# A helical minibinder for a Cupriavidus immunity protein

The target, a contact-dependent growth inhibition system immunity protein from Cupriavidus: MDETRYTELSHFLGIYFGQDYDLWGQNAEELIRAYICESDATMWKSMLLEIEAFRKNHVADLDAAFQREFDCAIDLTVWGFTIESFLEEVQRHLKEAI

The starting binder, 64 residues long: SSIEKIIEFMKRIIEYIEEIIEEMEKEDENSEDYKILEKKFKYYLEDFFYALRLLFRKLKKLLQ

Predicted complex (target, then binder):
Amino acid sequence: MDETRYTELSHFLGIYFGQDYDLWGQNAEELIRAYICESDATMWKSMLLEIEAFRKNHVADLDAAFQREFDCAIDLTVWGFTIESFLEEVQRHLKEAI
Amino acid sequence: SSIEKIIEFMKRIIEYIEEIIEEMEKEDENSEDYKILEKKFKYYLEDFFYALRLLFRKLKKLLQ
């Protein structure tokens, strides 16, 4: 059960990339930084592990699994991302914060 | 302030939950629309409690 649970990633997307994303920022960089500002290194490390696990578990169906698992209100392709490039960008920010 | 943004987020989530409950009452609990609403309700509720924990941590820091 816990091996497939993406709790921190789910909250990150639902809160910062939800329908009220404009409370926190206007683009992906600002939203990711808002998350980092409101969290701590323990949460960042948990999210990194979750993103790595999610990508490993869904090499062949990443986009479908993302839509199935998470409530991301933003069409990330409009913001210039694939699901893969978005997750890589989040990972980059988290690694730099640690 | 980040506390004000967290509170505003929580207020908006409460409004969304109220709207979802009203819409769920109109739907057959076996319909696809009901299942979609139930999933959204669950996500909003979990995000609300996550935000509440963030708020609690910030308030504890202010009291110290």

The site includes target His11, Ile15, Leu23 and Trp24 and the acidic Asp20, Asp22, Glu38 and Asp71. The binder's first helix lies against target Gln19 through Trp24, while its second crosses His11 and Ile15 and reaches Glu38.

All structures and outcomes here are computed, and no experiment backs them. In each round, a script makes substitutions in the running best, and the result is compared with that design.

## Contacts along both helices

In round 1, predicted binding after Y16T and K60E is stronger. Binder Tyr16 packs against and hydrogen-bonds to target Gln19 and Asp20, whereas the smaller threonine keeps only the bond to Gln19. Position 60 has no lasting contact either way. The contacts do not explain the gain, but both substitutions carry forward.

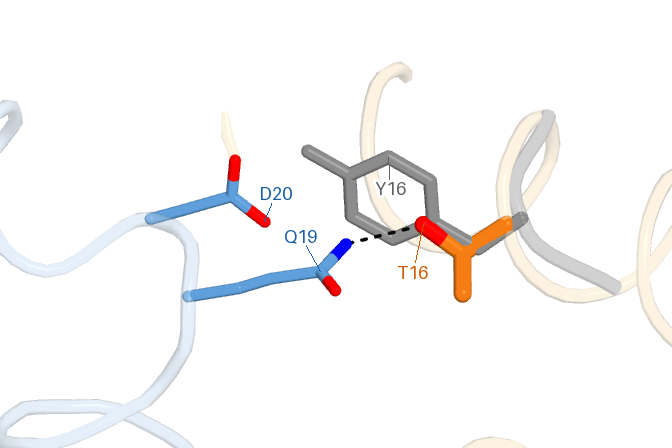
Y16T beside target Gln19 and Asp20, with the old side chain gray, the new one orange and target residues blue. Throughout, dashed lines are the polar contacts of just the one model drawn; the description keeps to bonds found in a majority of the models.

In round 2, the combination of E8K, E46N and L54N is expected to lower affinity for the target. Binder position 8 still rests on target Leu23, and position 46 still grazes His11. Binder Leu54 brushes target Tyr16, Glu38 and Met43, but asparagine reaches only Met43, and binder Arg57 loses its salt bridge to Asp40. That end of the interface may be loosening.

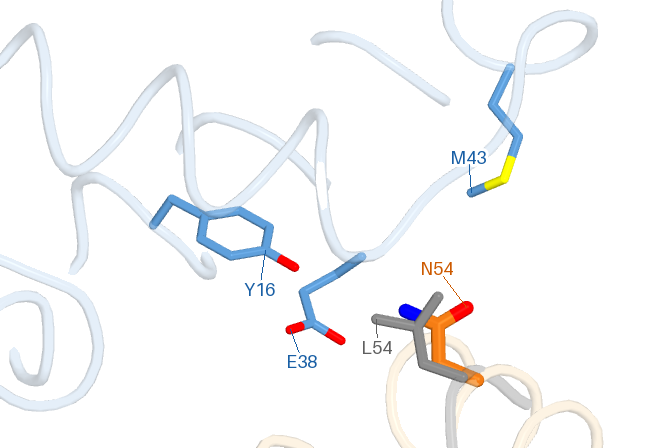
L54N with target Tyr16, Glu38 and Met43.

As for S2H, I6Y and D47Q in round 3, the binder ends up binding far worse in the prediction. Binder His2 and Tyr6 add packing and hydrogen bonds to target Glu38 and Tyr16, respectively. On the second helix, however, Gln47 lacks the bond to target His11 and the packing on Ile15 that Asp47 provides. That loss may outweigh the additions.

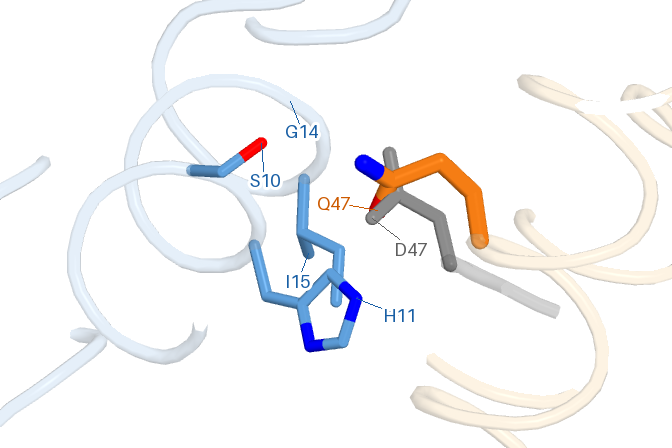
D47Q with target Ser10, His11, Gly14 and Ile15.

## The first helix and the area around target Glu38

Round 4 assesses F9L and R12T; the binder is predicted to underperform the running best by a wide margin. Binder Phe9 spans target Ile15, Leu23 and Trp24, while leucine reaches only Ile15. Thr12 hydrogen-bonds to target Asp20 but cannot reproduce arginine's salt bridges to Asp20 and Asp22. Binder Thr16 also lets go of Gln19. Either substitution could be responsible.

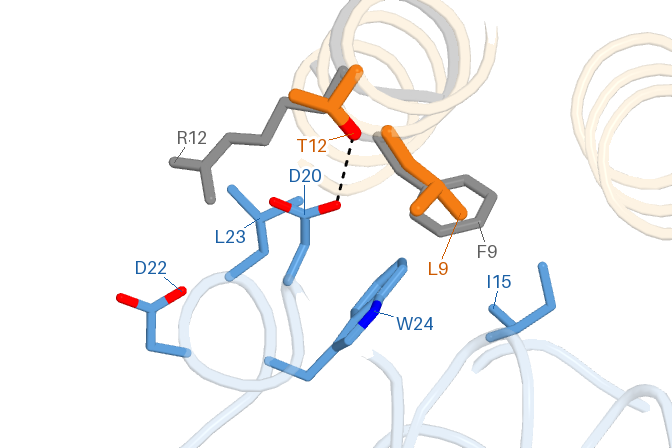
F9L and R12T with target Ile15, Asp20, Asp22, Leu23 and Trp24.

Should round 5's K5R and F9Y be adopted, the target is expected to be held about equally tightly. Binder Tyr9 covers the same three hydrophobic residues as phenylalanine, suggesting room for a hydroxyl. Arg5 stays on target Trp24 and adds a salt bridge to Glu38, with no net benefit. The running best stands.

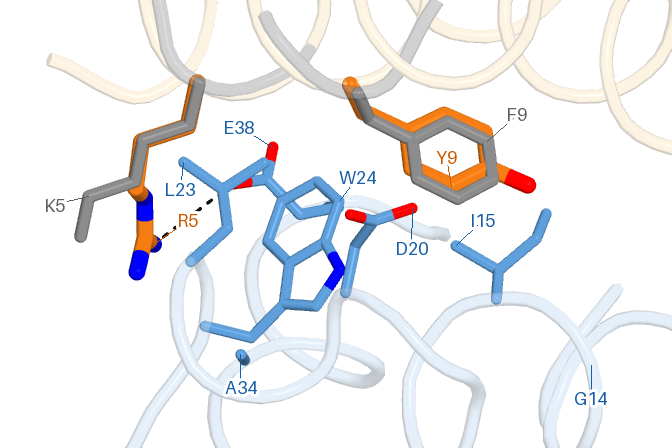
F9Y and K5R with target residues including Ile15, Leu23, Trp24 and Glu38.

In round 6, modelled binding after E8K and K58L is about the same, and neither is kept. Binder Lys8 packs on target Leu23 as glutamate does, so round 2's loss more likely comes from position 46 or 54. Leu58 gives up the salt bridge to target Glu38, though new contacts there from binder Ser2 and Ile6 may compensate.

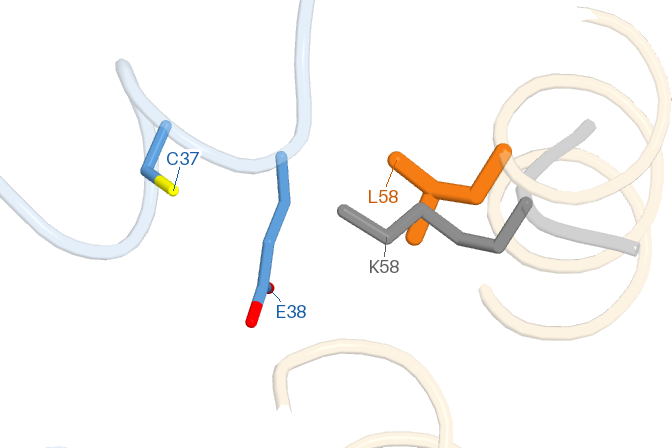
K58L with target Cys37 and Glu38.

## The second helix and its partners on the first

In round 7, introducing M10L, Y43N and K61R is expected to raise affinity. Binder Tyr43 bonds to the backbone of target Glu69 and packs on Asp71, whereas asparagine only skims Glu3 and Asp71. Positions 10 and 61 make no sustained contact before or after. The contacts leave this gain unexplained, and all three substitutions join the running best.

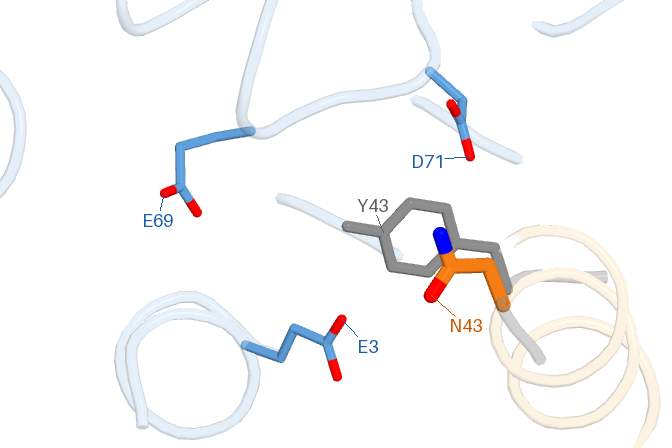
Y43N with target Glu3, Glu69 and Asp71.

As for E46H, Y50Q and R57N in round 8, computed binding ends up much worse. Binder Tyr50 hydrogen-bonds to target Glu8 and packs against Glu8, His11, Ile15 and Met43; glutamine keeps only the His11 and Ile15 packing. Asn57 loses arginine's salt bridge to target Asp40. Binder His46 hardly reaches His11, and Asp47 loses its bond to it. With so many losses, no single cause stands out.

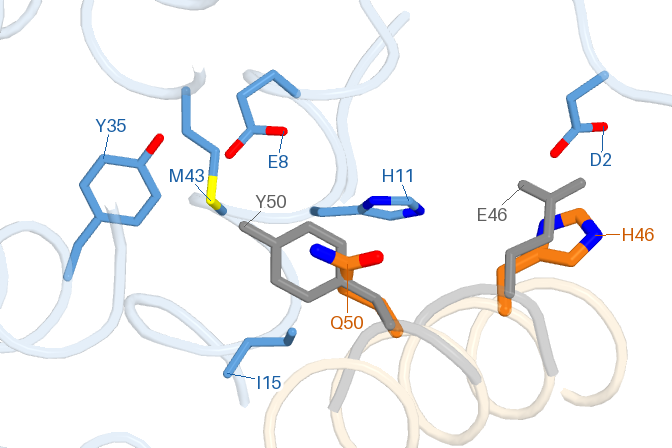
Y50Q and E46H with target residues including Glu8, His11, Ile15 and Met43.

Round 9 assesses I6L, R12K and L54Y; the binder falls far below the running best in predicted binding. Binder Leu6 remains on target Trp24. Lys12 keeps the charge and packing of arginine but neither salt bridge, perhaps because it lacks the broad guanidinium group. Tyr54 packs more fully against target Tyr16, Glu38 and Met43, yet binder Tyr50 loses its packing on Glu8 and Ile15, possibly through crowding.

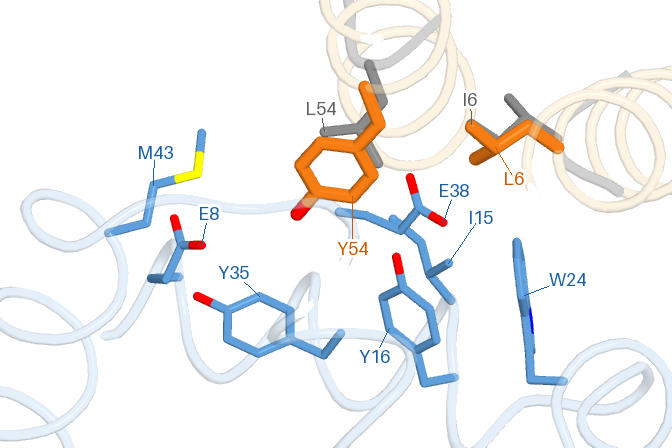
L54Y and I6L with target residues including Tyr16, Trp24, Glu38 and Met43.

Should round 10's R12A and E46I be adopted, the target is predicted to be held far more weakly. Binder Ala12 scarcely reaches target Asp20 and loses both salt bridges and the Leu23 packing. Ile46 is as marginal at target His11 as glutamate. The arginine is the likelier cause, since its replacements by threonine and lysine also accompany large drops.

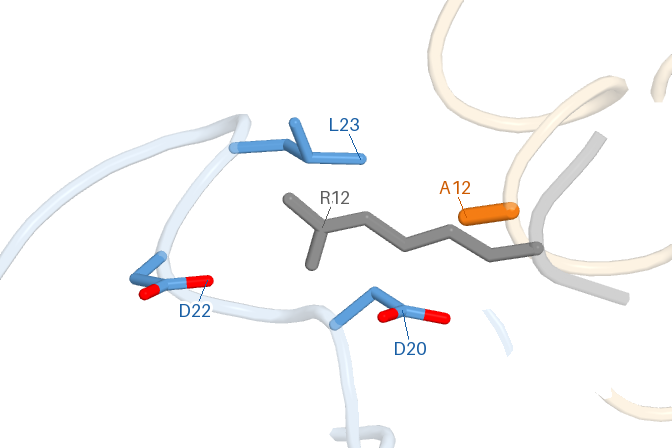
R12A with target Asp20, Asp22 and Leu23.

## Around target Ile15 and Leu23

In round 11, predicted binding after F9M and D47H is much weaker. Binder Met9 still touches target Ile15, Leu23 and Trp24. His47 keeps the His11 bond and Ile15 packing, adding a bond to Asp71 and packing on Gly14. The contacts alone do not account for the drop, though the binder gives up both an aromatic ring at 9 and a carboxylate at 47.

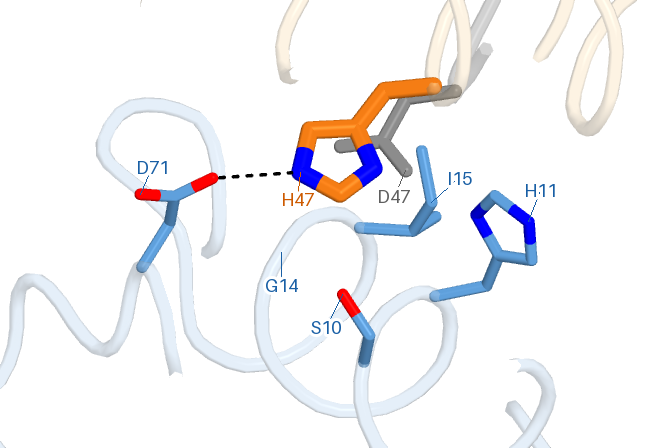
D47H with target Ser10, His11, Gly14, Ile15 and Asp71.

In round 12, pairing E8V with F9S is expected to lower affinity sharply. Binder Val8 stays on target Leu23, but small, polar Ser9 leaves Trp24 and only grazes Ile15 and Leu23. Binder Arg12 also loses Asp22 and Leu23, and Asp47 its bond to His11. This suggests that the ring at position 9 helps seat both helices.

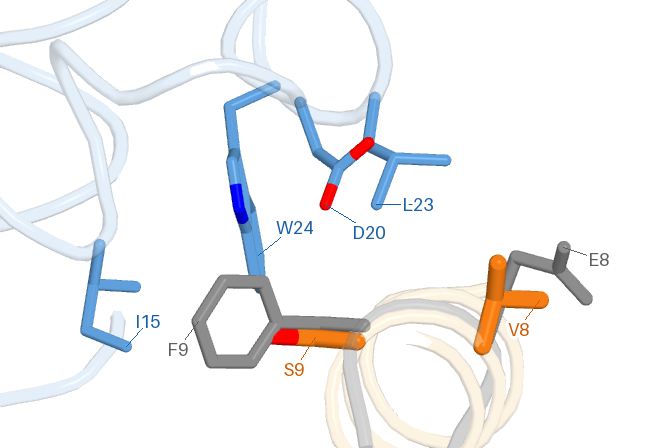
F9S and E8V with target Ile15, Asp20, Leu23 and Trp24.

As for S2K and F9M in round 13, the binder ends up far worse in modelled binding. Binder Lys2 trades serine's hydrogen bond to target Glu38 for a salt bridge and packing. Met9 again retains its three hydrophobic partners. Methionine is common to this drop and round 11's, hinting that a flexible chain fits this patch less well than a flat ring.

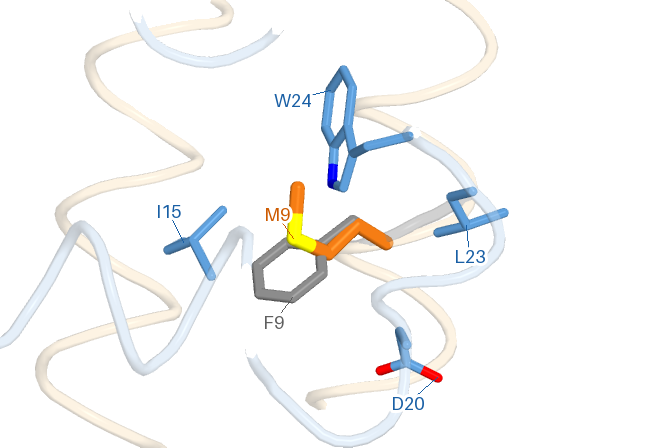
F9M with target Ile15, Asp20, Leu23 and Trp24.

Round 14 assesses E8T, I14A and K58A; the binder is predicted to perform like the running best, which stays unchanged. Binder Thr8 still packs on target Leu23, and position 14 remains off the interface. Ala58 loses the salt bridge to target Glu38, but binder Arg61 forms one, possibly standing in for the lysine.

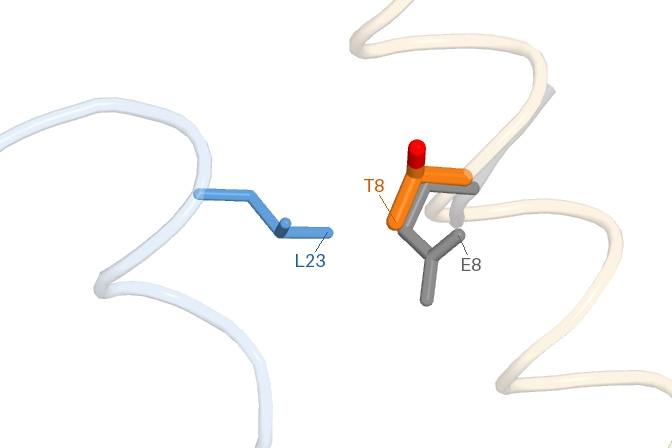
E8T with target Leu23.

## Target His11 and the nearby hydrophobic patch

Should round 15's L45V and E46S be adopted, the target is expected to be held more tightly. Position 45 has no steady contact, but binder Ser46 hydrogen-bonds to target His11, which glutamate, asparagine, histidine and isoleucine only brush. Binder Asn43 also gains a bond to Asp71. The short hydroxyl side chain plausibly suits this spot, although Val45 may contribute. Both substitutions are kept.

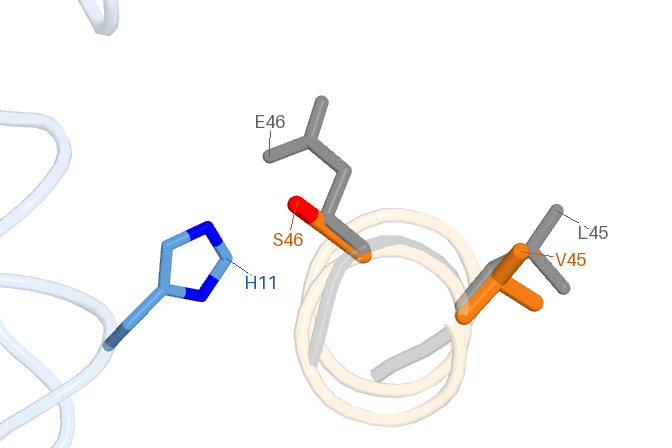
E46S and L45V with target His11.

In round 16, computed binding after F9Y, E15A and K35L is about the same, so none is retained. Binder Tyr9 drops phenylalanine's contact with target Asp20 but keeps Ile15, Leu23 and Trp24, again suggesting that either ring serves. Binder positions 15 and 35 make no lasting contact either way.

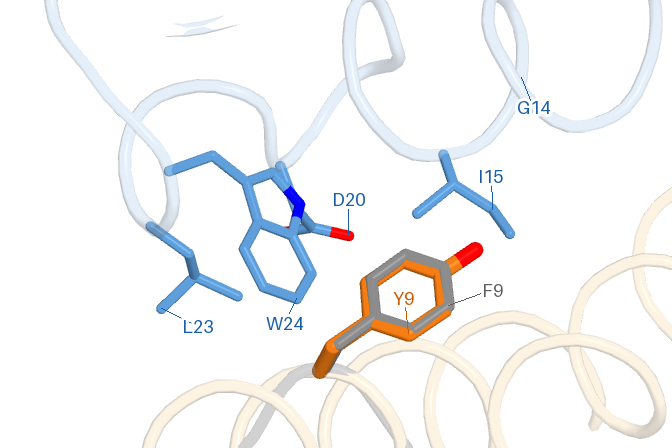
F9Y with target Gly14, Ile15, Asp20, Leu23 and Trp24.

## What the predictions favor

The best design overall comes from round 15 and carries M10L, Y16T, Y43N, L45V, E46S, K60E and K61R. Its interface is modelled with confidence, and it is predicted to bind far better than the start.

Its sequence: SSIEKIIEFLKRIIETIEEIIEEMEKEDENSEDYKILEKKFKNYVSDFFYALRLLFRKLERLLQ

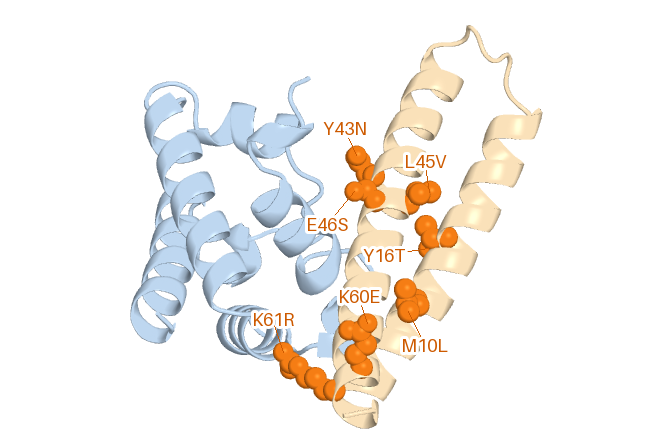
The final complex, with the target pale blue, the binder pale orange and side chains that differ from the start as orange spheres.

Because substitutions come in groups, each position's role is inferred. On the first helix, the predictions favor phenylalanine or tyrosine at binder position 9, covering target Ile15, Leu23 and Trp24, and arginine at 12, pairing with Asp20 and Asp22. On the second, they favor short polar Ser46 and Asp47 at target His11, aromatic Tyr50 across Ile15 and Met43, moderately sized Leu54 beside Glu38, and Arg57 opposite Asp40. Small hydrogen-bonding side chains at binder positions 16 and 43 suffice for target Gln19 and Asp71, while positions 8 and 58 tolerate variety.

The predictions argue against a non-aromatic residue at 9, any tested replacement for Arg12, even lysine, and larger side chains at 47. They also give no reason to trade these central contacts for extra ones around target Glu38.